Scientist: A polar glutamine sits among hydrophobic helix residues at this site on the target, a heme NO-binding domain-containing protein. The binder is a nanobody, and both chains are numbered sequentially, without antibody numbering.

The target is: MKGIIFVELLHFMDEQLGEAGTEQVIDRAALSHDAAFTGVGNYPSQDAEALVTAGSELTGIETGALCEAFGRFLLLQFEKKYPHLLRHYHCARDLLDHVGSHIHEEVKAIHPGATPPDVTTEECEDGYRVVYRSHRHFAHIACGLIQQCLAFYGEDSQVEWEPGSTPQHASFVIRSSIFEENA

The starting nanobody, our first template, is: QVQLVESGGGMVQPGGSLRLSCAASGFTFRLYYMSWVRRAPGKGPEWVSTISTNGGSTYYADSVKGRFTISRDNAKNTLYLQMNSLKPEDTALYYCARSKLLGPYSTGGDYWGQGTQVTVSS

Structure prediction before any mutation:
């Protein structure tokens, strides 16, 4: 995983728990290094899982809820740092379609044999579906990103986990709440 | 700069109703969870309710469930609290707060207003 994600994860924990709380999370995670992440580095996704698990143990908040909140944080930080990139798209679906296509192709071009997350969009009745597939257990981060993406474009749509979804393989149905009365 | 301005407080008899409003400015309102927090005389802050960015999720303290309804209007940058079946123990200064990301239960929101007084007495 890119080091910038780990830098942002620790920043998220600083804001939510304070610096002393973040130090406790790092200590509990028992990483093989001092959590000296750099934005340009690459680190095992297991380090992120360890930090989230440690945060969950210290706070009593479920790992899924922590990951969703982190996903919302990531989009808020991205909007603050790079607002022109988000304003390029007219709605959440346009952004989600583009991200799915670019992530898959760019990762394979740079690192042949890599297994990037497979993020696709599909038509469904009264909305669309975002499908997350990866060997990583980060579907809850994707859920939080989608929630905040809808908020950014001012959309009232709700995000629903389809039955049978897992942290590695999740389907999110995005529908306007108004259509639910007529469907 | 972030501003939160509460209104709609007042005196009401037990069993009565009030609707609180909070006008938000200085930030992109639709991007944030919002909360109501209250402070009774001689007590510390008590979390009341939280609402998600588009209103899809709402959370309530056990003491207010079924009596209070949180809502928001993102087009008007306004947060609401409908308070029904009011009791004397609901007497407090009510604050609008921009919530932290982890805590629908948090009394430590990033920013708060000045509060609006609610007094429930015969």
């Amino acid at each position: 995983m890119k080091g910038i994600i780990f830098v942002e994860l620790l920043h998220f924990m600083d804001e939510q728990l304070g610096e002393a709380g973040t130090e406790q999370v790092i200590d509990r995670a028992a990483l093989s290094h001092d959590a000296a992440f750099t934005g340009v580095g690459n680190y095992p996704s297991q380090d992120a899982e360890a930090l989230v698990t440690a945060g969950s143990e210290l706070t009593g908040i479920e790992t899924g809820a922590l990951c969703e909140a982190f996903g919302r944080f990531l989009l808020l930080q991205f909007e603050k740092k790079y607002p022109h990139l988000l304003r390029h798209y007219h709605c959440a679906r346009d952004l989600l379609d583009h991200v799915g296509s670019h992530i898959h192709e760019e990762v394979k071009a740079i690192h042949p044999g890599a297994t990037p997350p497979d993020v696709t969009t599909e038509e469904c009745e009264d909305g669309y579906r975002v499908v997350y597939r990866s060997h990583r257990h980060f579907a809850h981060i994707a859920c939080g990103l989608i929630q905040q993406c809808l908020a950014f474009y001012g959309e009232d749509s709700q995000v629903e986990w389809e039955p049978g979804s897992t942290p590695q393989h999740a389907s999110f149905v995005i529908r306007s709440s108004i259509f639910e009365e007529n469907a | 700069q972030v501003q939160l301005v509460e209104s709609g407080g007042g005196m009401v008899q037990p069993g009565g109703s009030l609707r609180l409003s909070c006008a938000a400015s200085g930030f992109t309102f639709r991007l944030y969870y919002m909360s109501w927090v209250r402070r009774a005389p001689g007590k510390g802050p008590e979390w009341v309710s939280t609402i998600s960015t588009n209103g899809g999720s709402t959370y309530y303290a056990d003491s207010v469930k079924g009596r209070f309804t949180i809502s928001r209007d993102n087009a008007k940058n306004t947060l609401y609290l409908q308070m029904n079946s009011l009791k004397p123990e609901d007497t407090a200064l009510y604050y609008c707060a921009r919530s932290k990301l982890l805590g629908p239960y948090s009394t430590g929101g990033d920013y708060w207003g000045q509060g609006t007084q609610v007094t429930v007495s015969s």

Colleague: Every structure we discuss, and every gain, loss or tie, is computed rather than measured.

Scientist: Ser99, in the binder's CDR3 loop, has no lasting target contact. How should Ser99Thr rank against the template?

Colleague: Below it in predicted binding, so the template stays. Threonine finds no steady partner either, and the contacts don't explain the drop.

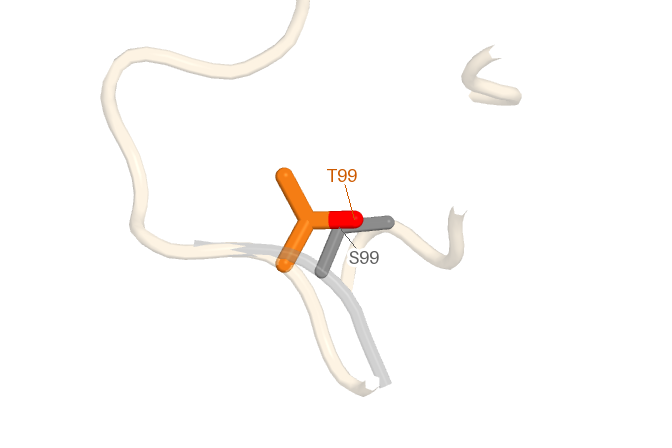
Ser99Thr, with the old side chain gray and the new orange; target residues, blue in close-ups, are too distant to appear. Only one of the repeated predictions is pictured each time, with dashes for its possible hydrogen bonds; the discussion ignores those that don't recur across predictions.

Scientist: In CDR1, Arg30 hydrogen-bonds to the backbone of target Ala151 and Phe152, while Leu31 rests against both and Leu76. Binder Thr107 has no steady partner. Do Arg30Ser, Leu31Arg and Thr107Ile together help or harm?

Colleague: They harm predicted binding greatly, and no reliable bound arrangement emerges. Losing the arginine's hydrogen bonds while putting charge on a hydrophobic patch may be responsible.

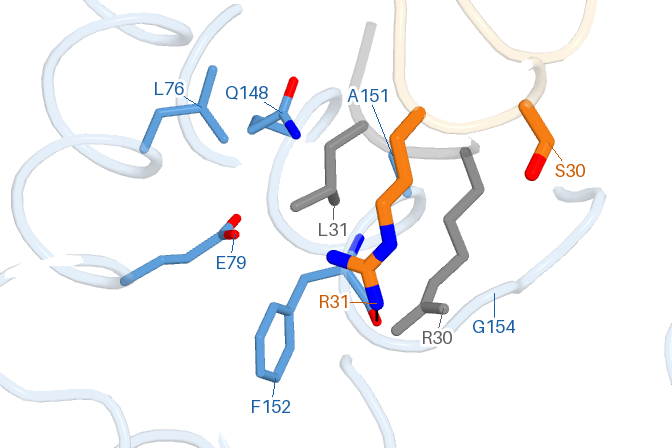
Leu31Arg and Arg30Ser beside target Leu76, Ala151 and Phe152.

Scientist: Leu31 covers that patch, Lys100 grazes target Glu15 and Gln16, and Leu102 contacts target Phe12, Gln16, Ile61 and Leu66. Are Leu31Tyr, Lys100Leu and Leu102Pro likely to reinforce the interaction?

Colleague: Yes, it is predicted to strengthen, and this variant becomes the template. Tyr31 keeps the patch. The binder shifts, Pro102 has no stable contact, and Leu100 settles against target Phe12, Gln16 and Phe73, its backbone bonding to Arg72. Leucine plausibly suits those aromatic rings better than lysine, though the three substitutions share the credit.

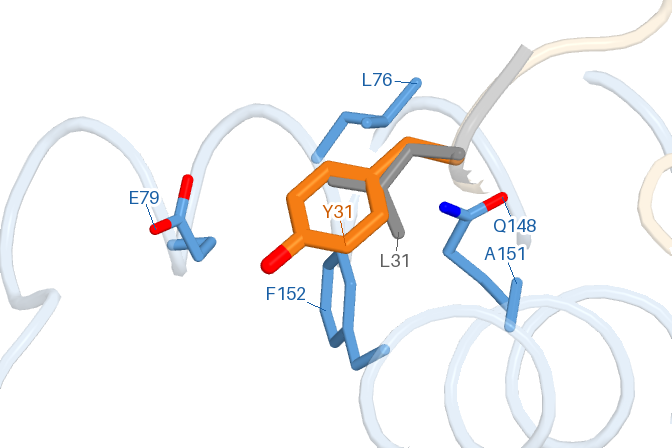
Leu31Tyr beside target Leu76, Ala151 and Phe152.

Scientist: Neither Ser99 nor Gly103 steadily touches the target. Is Ser99Thr with Gly103Ser bad news for binding?

Colleague: No, predicted binding rises sharply, and both join the template. Thr99 hydrogen-bonds to target Gln16, as does the backbone of binder Leu100, while Ser103 brushes target Ile61. Ser99Thr alone hurts the starting design, so its value may depend on the repositioned loop or on Ser103.

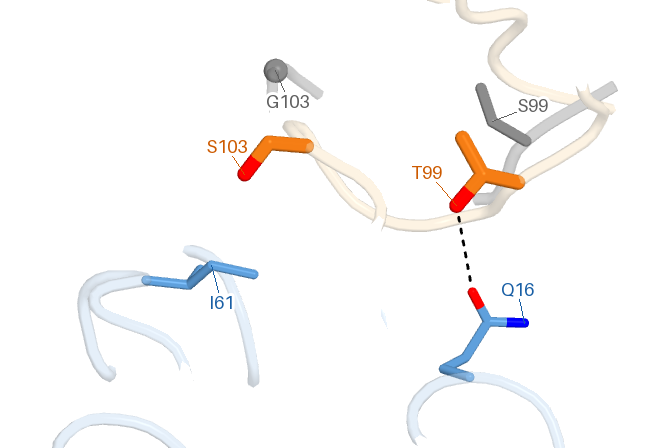
Ser99Thr and Gly103Ser with target Gln16 and Ile61.

Scientist: Arg30 and Tyr31 hold the target's Ala151 and Phe152, and Leu100 lies against its Gln16, Phe73 and Leu76. Is a variant with Arg30Ser, Tyr31Arg and Leu100Arg stronger or weaker?

Colleague: Much weaker, by prediction, with no dependable placement on the target. Two hydrophobic contact residues become charged at once, which the target's nonpolar surfaces probably accommodate poorly.

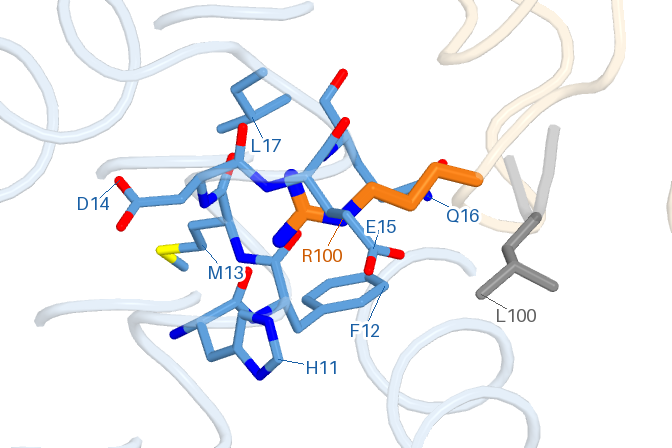
Leu100Arg, overlaid on the template's pose, near target Phe12, Glu15 and Gln16.

Scientist: Tyr31 also bonds through its backbone to target Gln148, and Ser103 skims target Ile61. With Tyr31Pro and Ser103Val, would binding suffer?

Colleague: Yes, it is expected to suffer badly, and the binder's position becomes uncertain. Proline lacks both an aromatic ring and a backbone NH, and it constrains the loop, so it is the likelier cause, although valine may contribute.

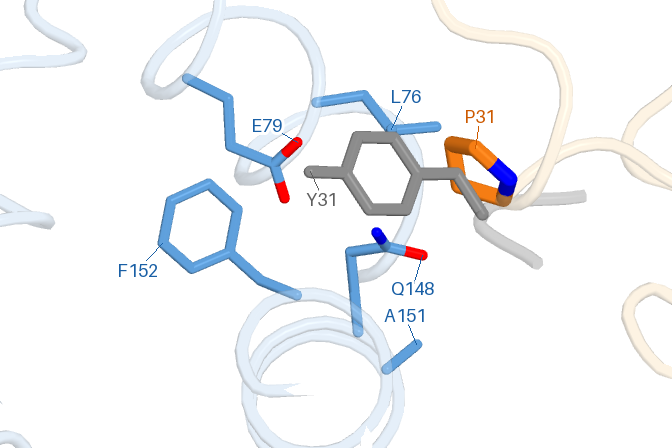
Tyr31Pro near target Leu76, Gln148 and Phe152.

Scientist: Thr107 makes no persistent contact with the target. Where should Thr107Gly rank against the template?

Colleague: Above it in computed binding, so the glycine is carried forward. It only brushes target Leu17 and Gly18, too little to explain the gain. Perhaps removing a branched side chain lets CDR3 sit more comfortably.

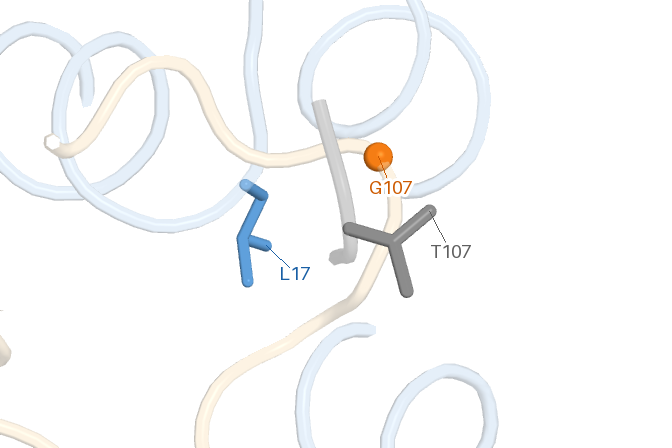
Thr107Gly near target Leu17, with the earlier binder overlaid on the new pose.

Scientist: Tyr31 and Leu100 both touch target Leu76, and Gly107 lies near target Leu17. Does reverting them, with Tyr31Leu, Leu100Lys and Gly107Thr, help or harm?

Colleague: It does great harm to modelled binding. Leu31 still covers its patch, but Lys100 merely grazes target Glu15. The binder shifts, and Thr99 loses its bond to target Gln16. The missing leucine at 100 looks important, though it isn't isolated here.

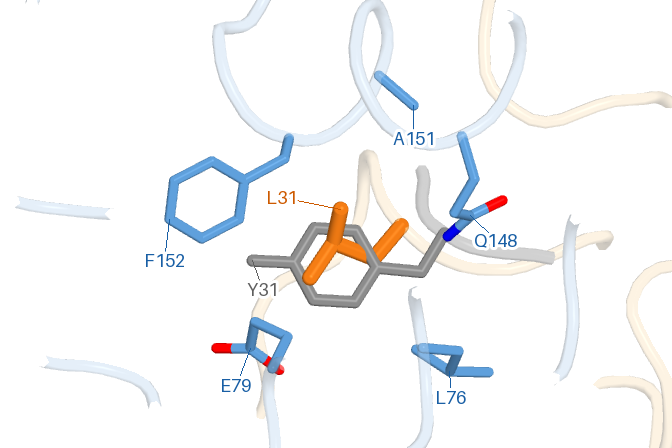
Tyr31Leu beside target Leu76, Glu79 and Phe152.

Scientist: Tyr31 covers its patch, Asn54 in CDR2 bonds to the backbone of target Glu155 and Ser157, and Leu101 touches target Gln16 and Ile61. Would Tyr31Asn, Asn54Tyr and Leu101Thr reinforce the interaction?

Colleague: No, they are predicted to undermine it severely. Asn31 loses target Ala151 and Phe152, Tyr54 touches target Asp156 without either hydrogen bond, and Thr101 keeps only Ile61. The lost packing and lost bonds probably add up.

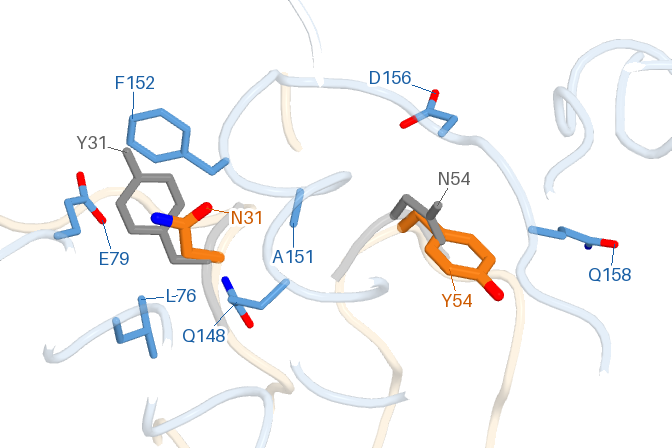
Tyr31Asn and Asn54Tyr with target Leu76, Phe152 and Asp156.

Scientist: Tyr32 leans on target Leu76, and Gly56 just reaches target Gln158. Are Tyr32Leu and Gly56Ile bad news?

Colleague: Yes, predicted binding falls steeply. The binder docks differently, with Leu32 at target Ile61 and Ile56 without a steady partner. The ring at 32, the flexibility at 56, or both may support the template's orientation.

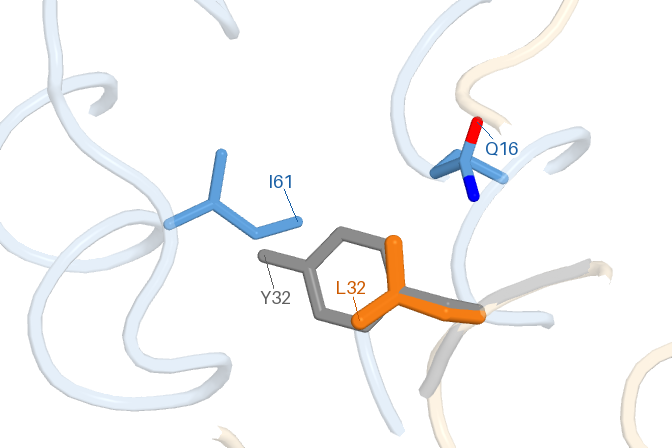
Tyr32Leu near target Gln16 and Ile61, with the template overlaid on the new pose.

Scientist: Asn54 bonds to the target loop around Asp156, and Leu100 packs against target Gln16, Phe73 and Leu76. Do Asn54Ser and Leu100Asn make a stronger or weaker binder?

Colleague: A far weaker one, as modelled. Ser54 touches Asp156 but seems too short for the hydrogen bonds. Asn100 bonds to the backbone of target Ala69 yet gives up leucine's packing, and one polar bond is probably a poor exchange for that.

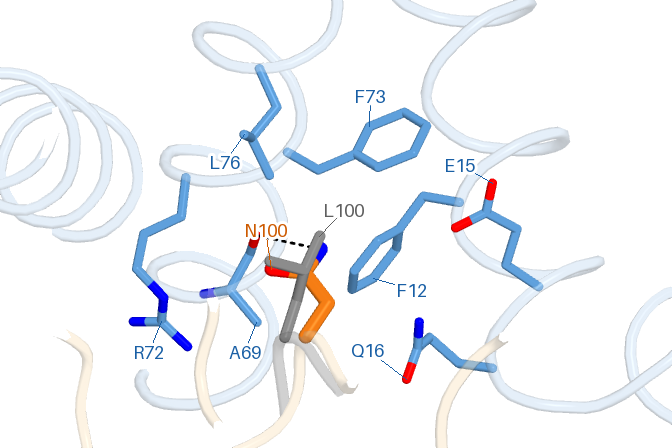
Leu100Asn among target Gln16, Ala69, Arg72 and Phe73.

Scientist: Gly56 and Ser103 touch the target only lightly, while Tyr105 lies on its Leu17, Leu58 and Thr59. Would binding suffer with Gly56Gln, Ser103Ile and Tyr105Leu?

Colleague: Yes, it is predicted to decline. Gln56 gains a hydrogen bond to target Gln158 and Ile103 stays peripheral, but Leu105 trades Leu17 and Leu58 for target Ile61. Binder Thr99 and Leu100 both lose their bonds to target Gln16, which may outweigh the gain.

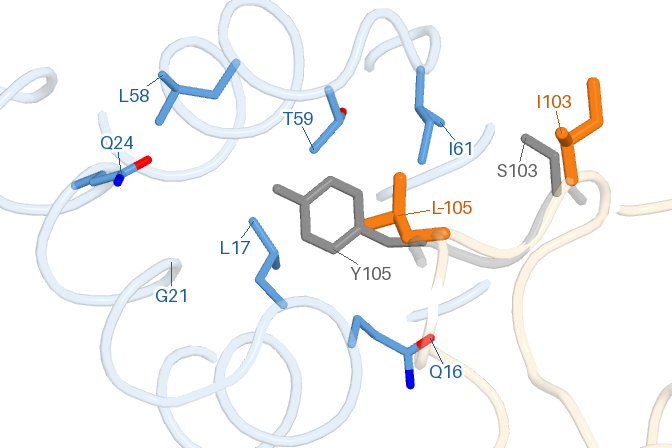
Tyr105Leu and Ser103Ile near target Leu17, Leu58, Thr59 and Ile61.

Scientist: Tyr31 and Tyr32 share target Leu76 as a partner. How should the variant with Tyr31Leu and Tyr32Val rank?

Colleague: Below the template in expected binding. Leu31 preserves the tyrosine's contacts, whereas Val32 has no lasting one, and binder Asn54 loses its bond to target Glu155. Valine may simply be too short to reach Leu76.

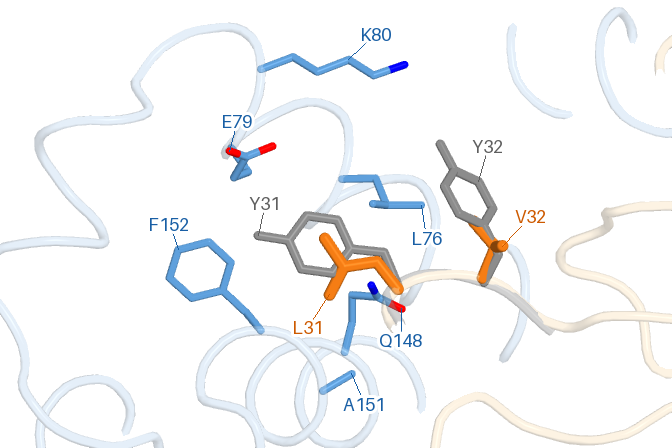
Tyr31Leu and Tyr32Val beside target Leu76, Ala151 and Phe152.

Scientist: Does Tyr32Arg alone, replacing that ring on target Leu76, help or harm?

Colleague: It harms predicted binding greatly. Arg32 still reaches Leu76, but binder Asn54 and Thr99 lose their bonds to target Glu155 and Gln16, respectively. Reach alone seems insufficient, and the ring may help seat the whole binder.

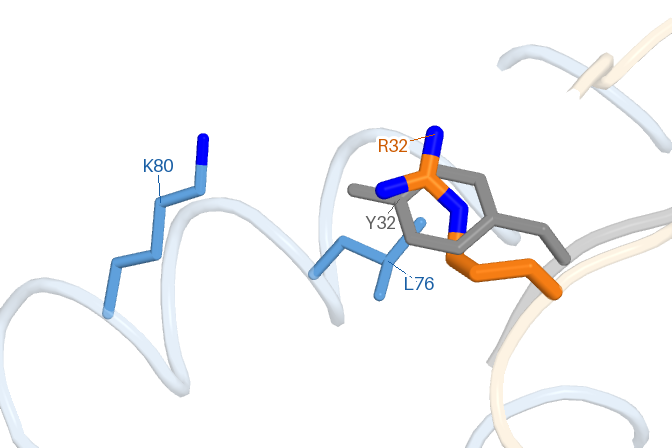
Tyr32Arg beside target Leu76 and Lys80.

Scientist: Tyr31 rests on target Leu76, Ala151 and Phe152, and Leu100 on target Gln16, Phe73 and Leu76. Are Tyr31Phe and Leu100Thr likely to strengthen the interaction?

Colleague: No, the prediction is weaker binding. Phe31 keeps the patch and adds target Glu79. Thr100 hydrogen-bonds to Gln16 but loses the hydrophobic packing, which makes it the likelier cause.

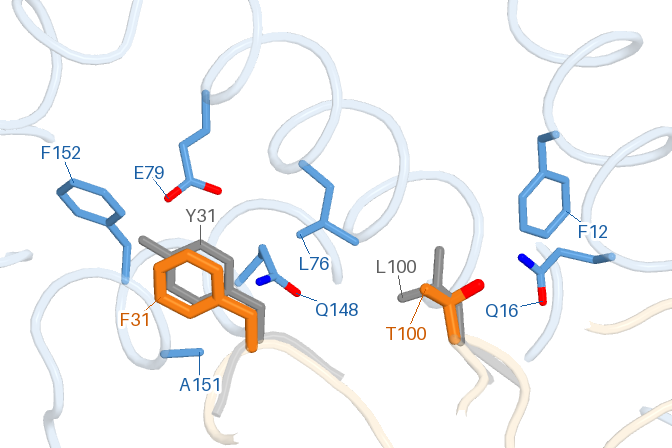
Tyr31Phe and Leu100Thr with target Gln16, Leu76 and Phe152.

Scientist: Arg30 and Tyr31 engage target Ala151 and Phe152, and in this template Pro102 touches target Ile61. Are Arg30Ser, Tyr31Arg and Pro102Leu bad news?

Colleague: Yes, computed binding drops a long way. Ser30 loses the backbone bonds, and Leu102 meets target Ala65. Arg31 forms a salt bridge with target Glu79 but leaves Leu76 and Ala151. The charge pair apparently cannot repay those losses.

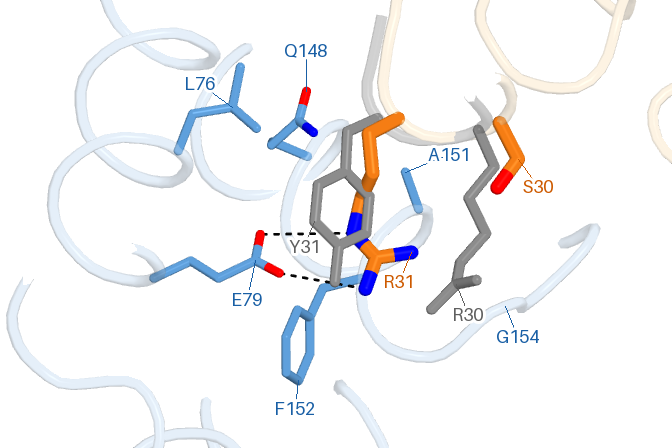
Tyr31Arg and Arg30Ser near target Glu79, Ala151 and Phe152.

Scientist: Take Pro102Leu by itself, replacing the proline on target Ile61. Is that variant stronger or weaker?

Colleague: Neither, it is predicted to be about on par, and the template keeps proline. Leucine contacts target Ala65 instead, seemingly an even hydrophobic trade. That points to the substitutions at 30 and 31 for the previous variant's loss.

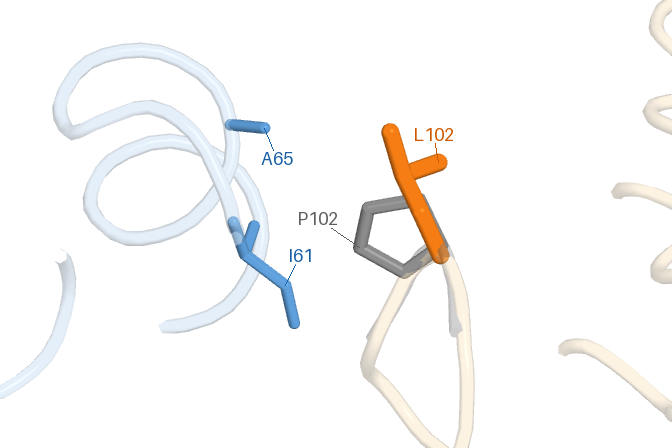
Pro102Leu with target Ile61 and Ala65.

Scientist: Leu100 packs against target Gln16, Phe73 and Leu76, and its backbone bonds to Gln16 and Arg72. Would binding suffer with Leu100Lys alone?

Colleague: Yes, severely in the prediction, so leucine stays. Lys100 makes a salt bridge with target Glu15 and still touches Gln16, but loses Phe73, Leu76 and both backbone bonds. Binder Thr99 loses its hydrogen bond too. A need for hydrophobic packing here would fit the arginine, asparagine and threonine variants as well.

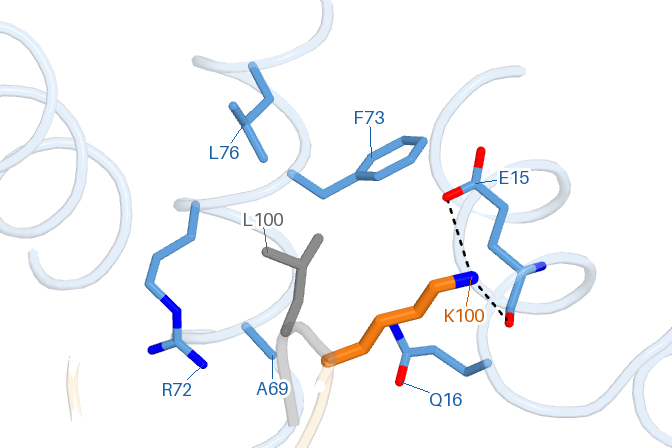
Leu100Lys among target Glu15, Gln16, Phe73 and Leu76.

Scientist: Which design comes out best overall?

Colleague: The one carrying Leu31Tyr, Ser99Thr, Lys100Leu, Leu102Pro, Gly103Ser and Thr107Gly. It is predicted to bind far better than the start, with a confidently modelled interface.

Its sequence is: QVQLVESGGGMVQPGGSLRLSCAASGFTFRYYYMSWVRRAPGKGPEWVSTISTNGGSTYYADSVKGRFTISRDNAKNTLYLQMNSLKPEDTALYYCARTLLPSPYSGGGDYWGQGTQVTVSS

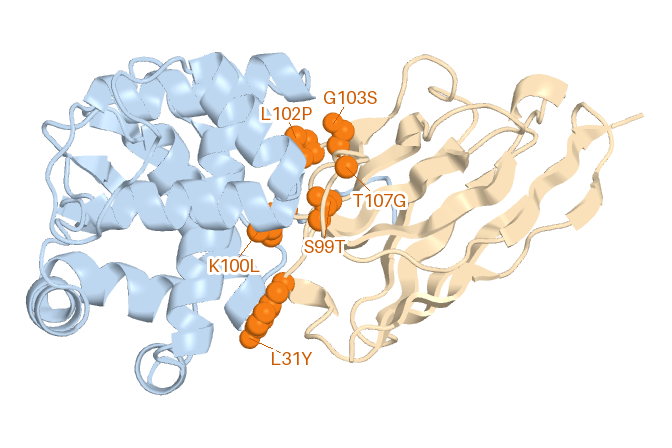
The final complex, with the target pale blue, the binder pale orange and side chains that differ from the start as orange spheres.

Scientist: So what does this target want from a binder?

Colleague: The predictions favor hydrophobic packing framed by hydrogen bonds. In CDR3, that means leucine at 100 against target Phe73 and Leu76, with its backbone and neighboring Thr99 bonding to target Gln16. Tyr105 covers target Leu17, Leu58 and Thr59, glycine is preferred over threonine at 107, and 102 accepts proline or leucine.

In CDR1, they favor tyrosine at 32 and a large, mostly nonpolar side chain at 31 over target Leu76, Ala151 and Phe152. Binder Arg30 and Asn54 supply hydrogen bonds to the target's backbone, although the evidence for 30, 31, 54 and 105 comes only from combined substitutions.

They disfavor charged or small polar residues at 31 and 100, proline at 31, and losing the ring at 32. Avoid trading that packing for a salt bridge to target Glu15 or Glu79, since neither rescues predicted binding.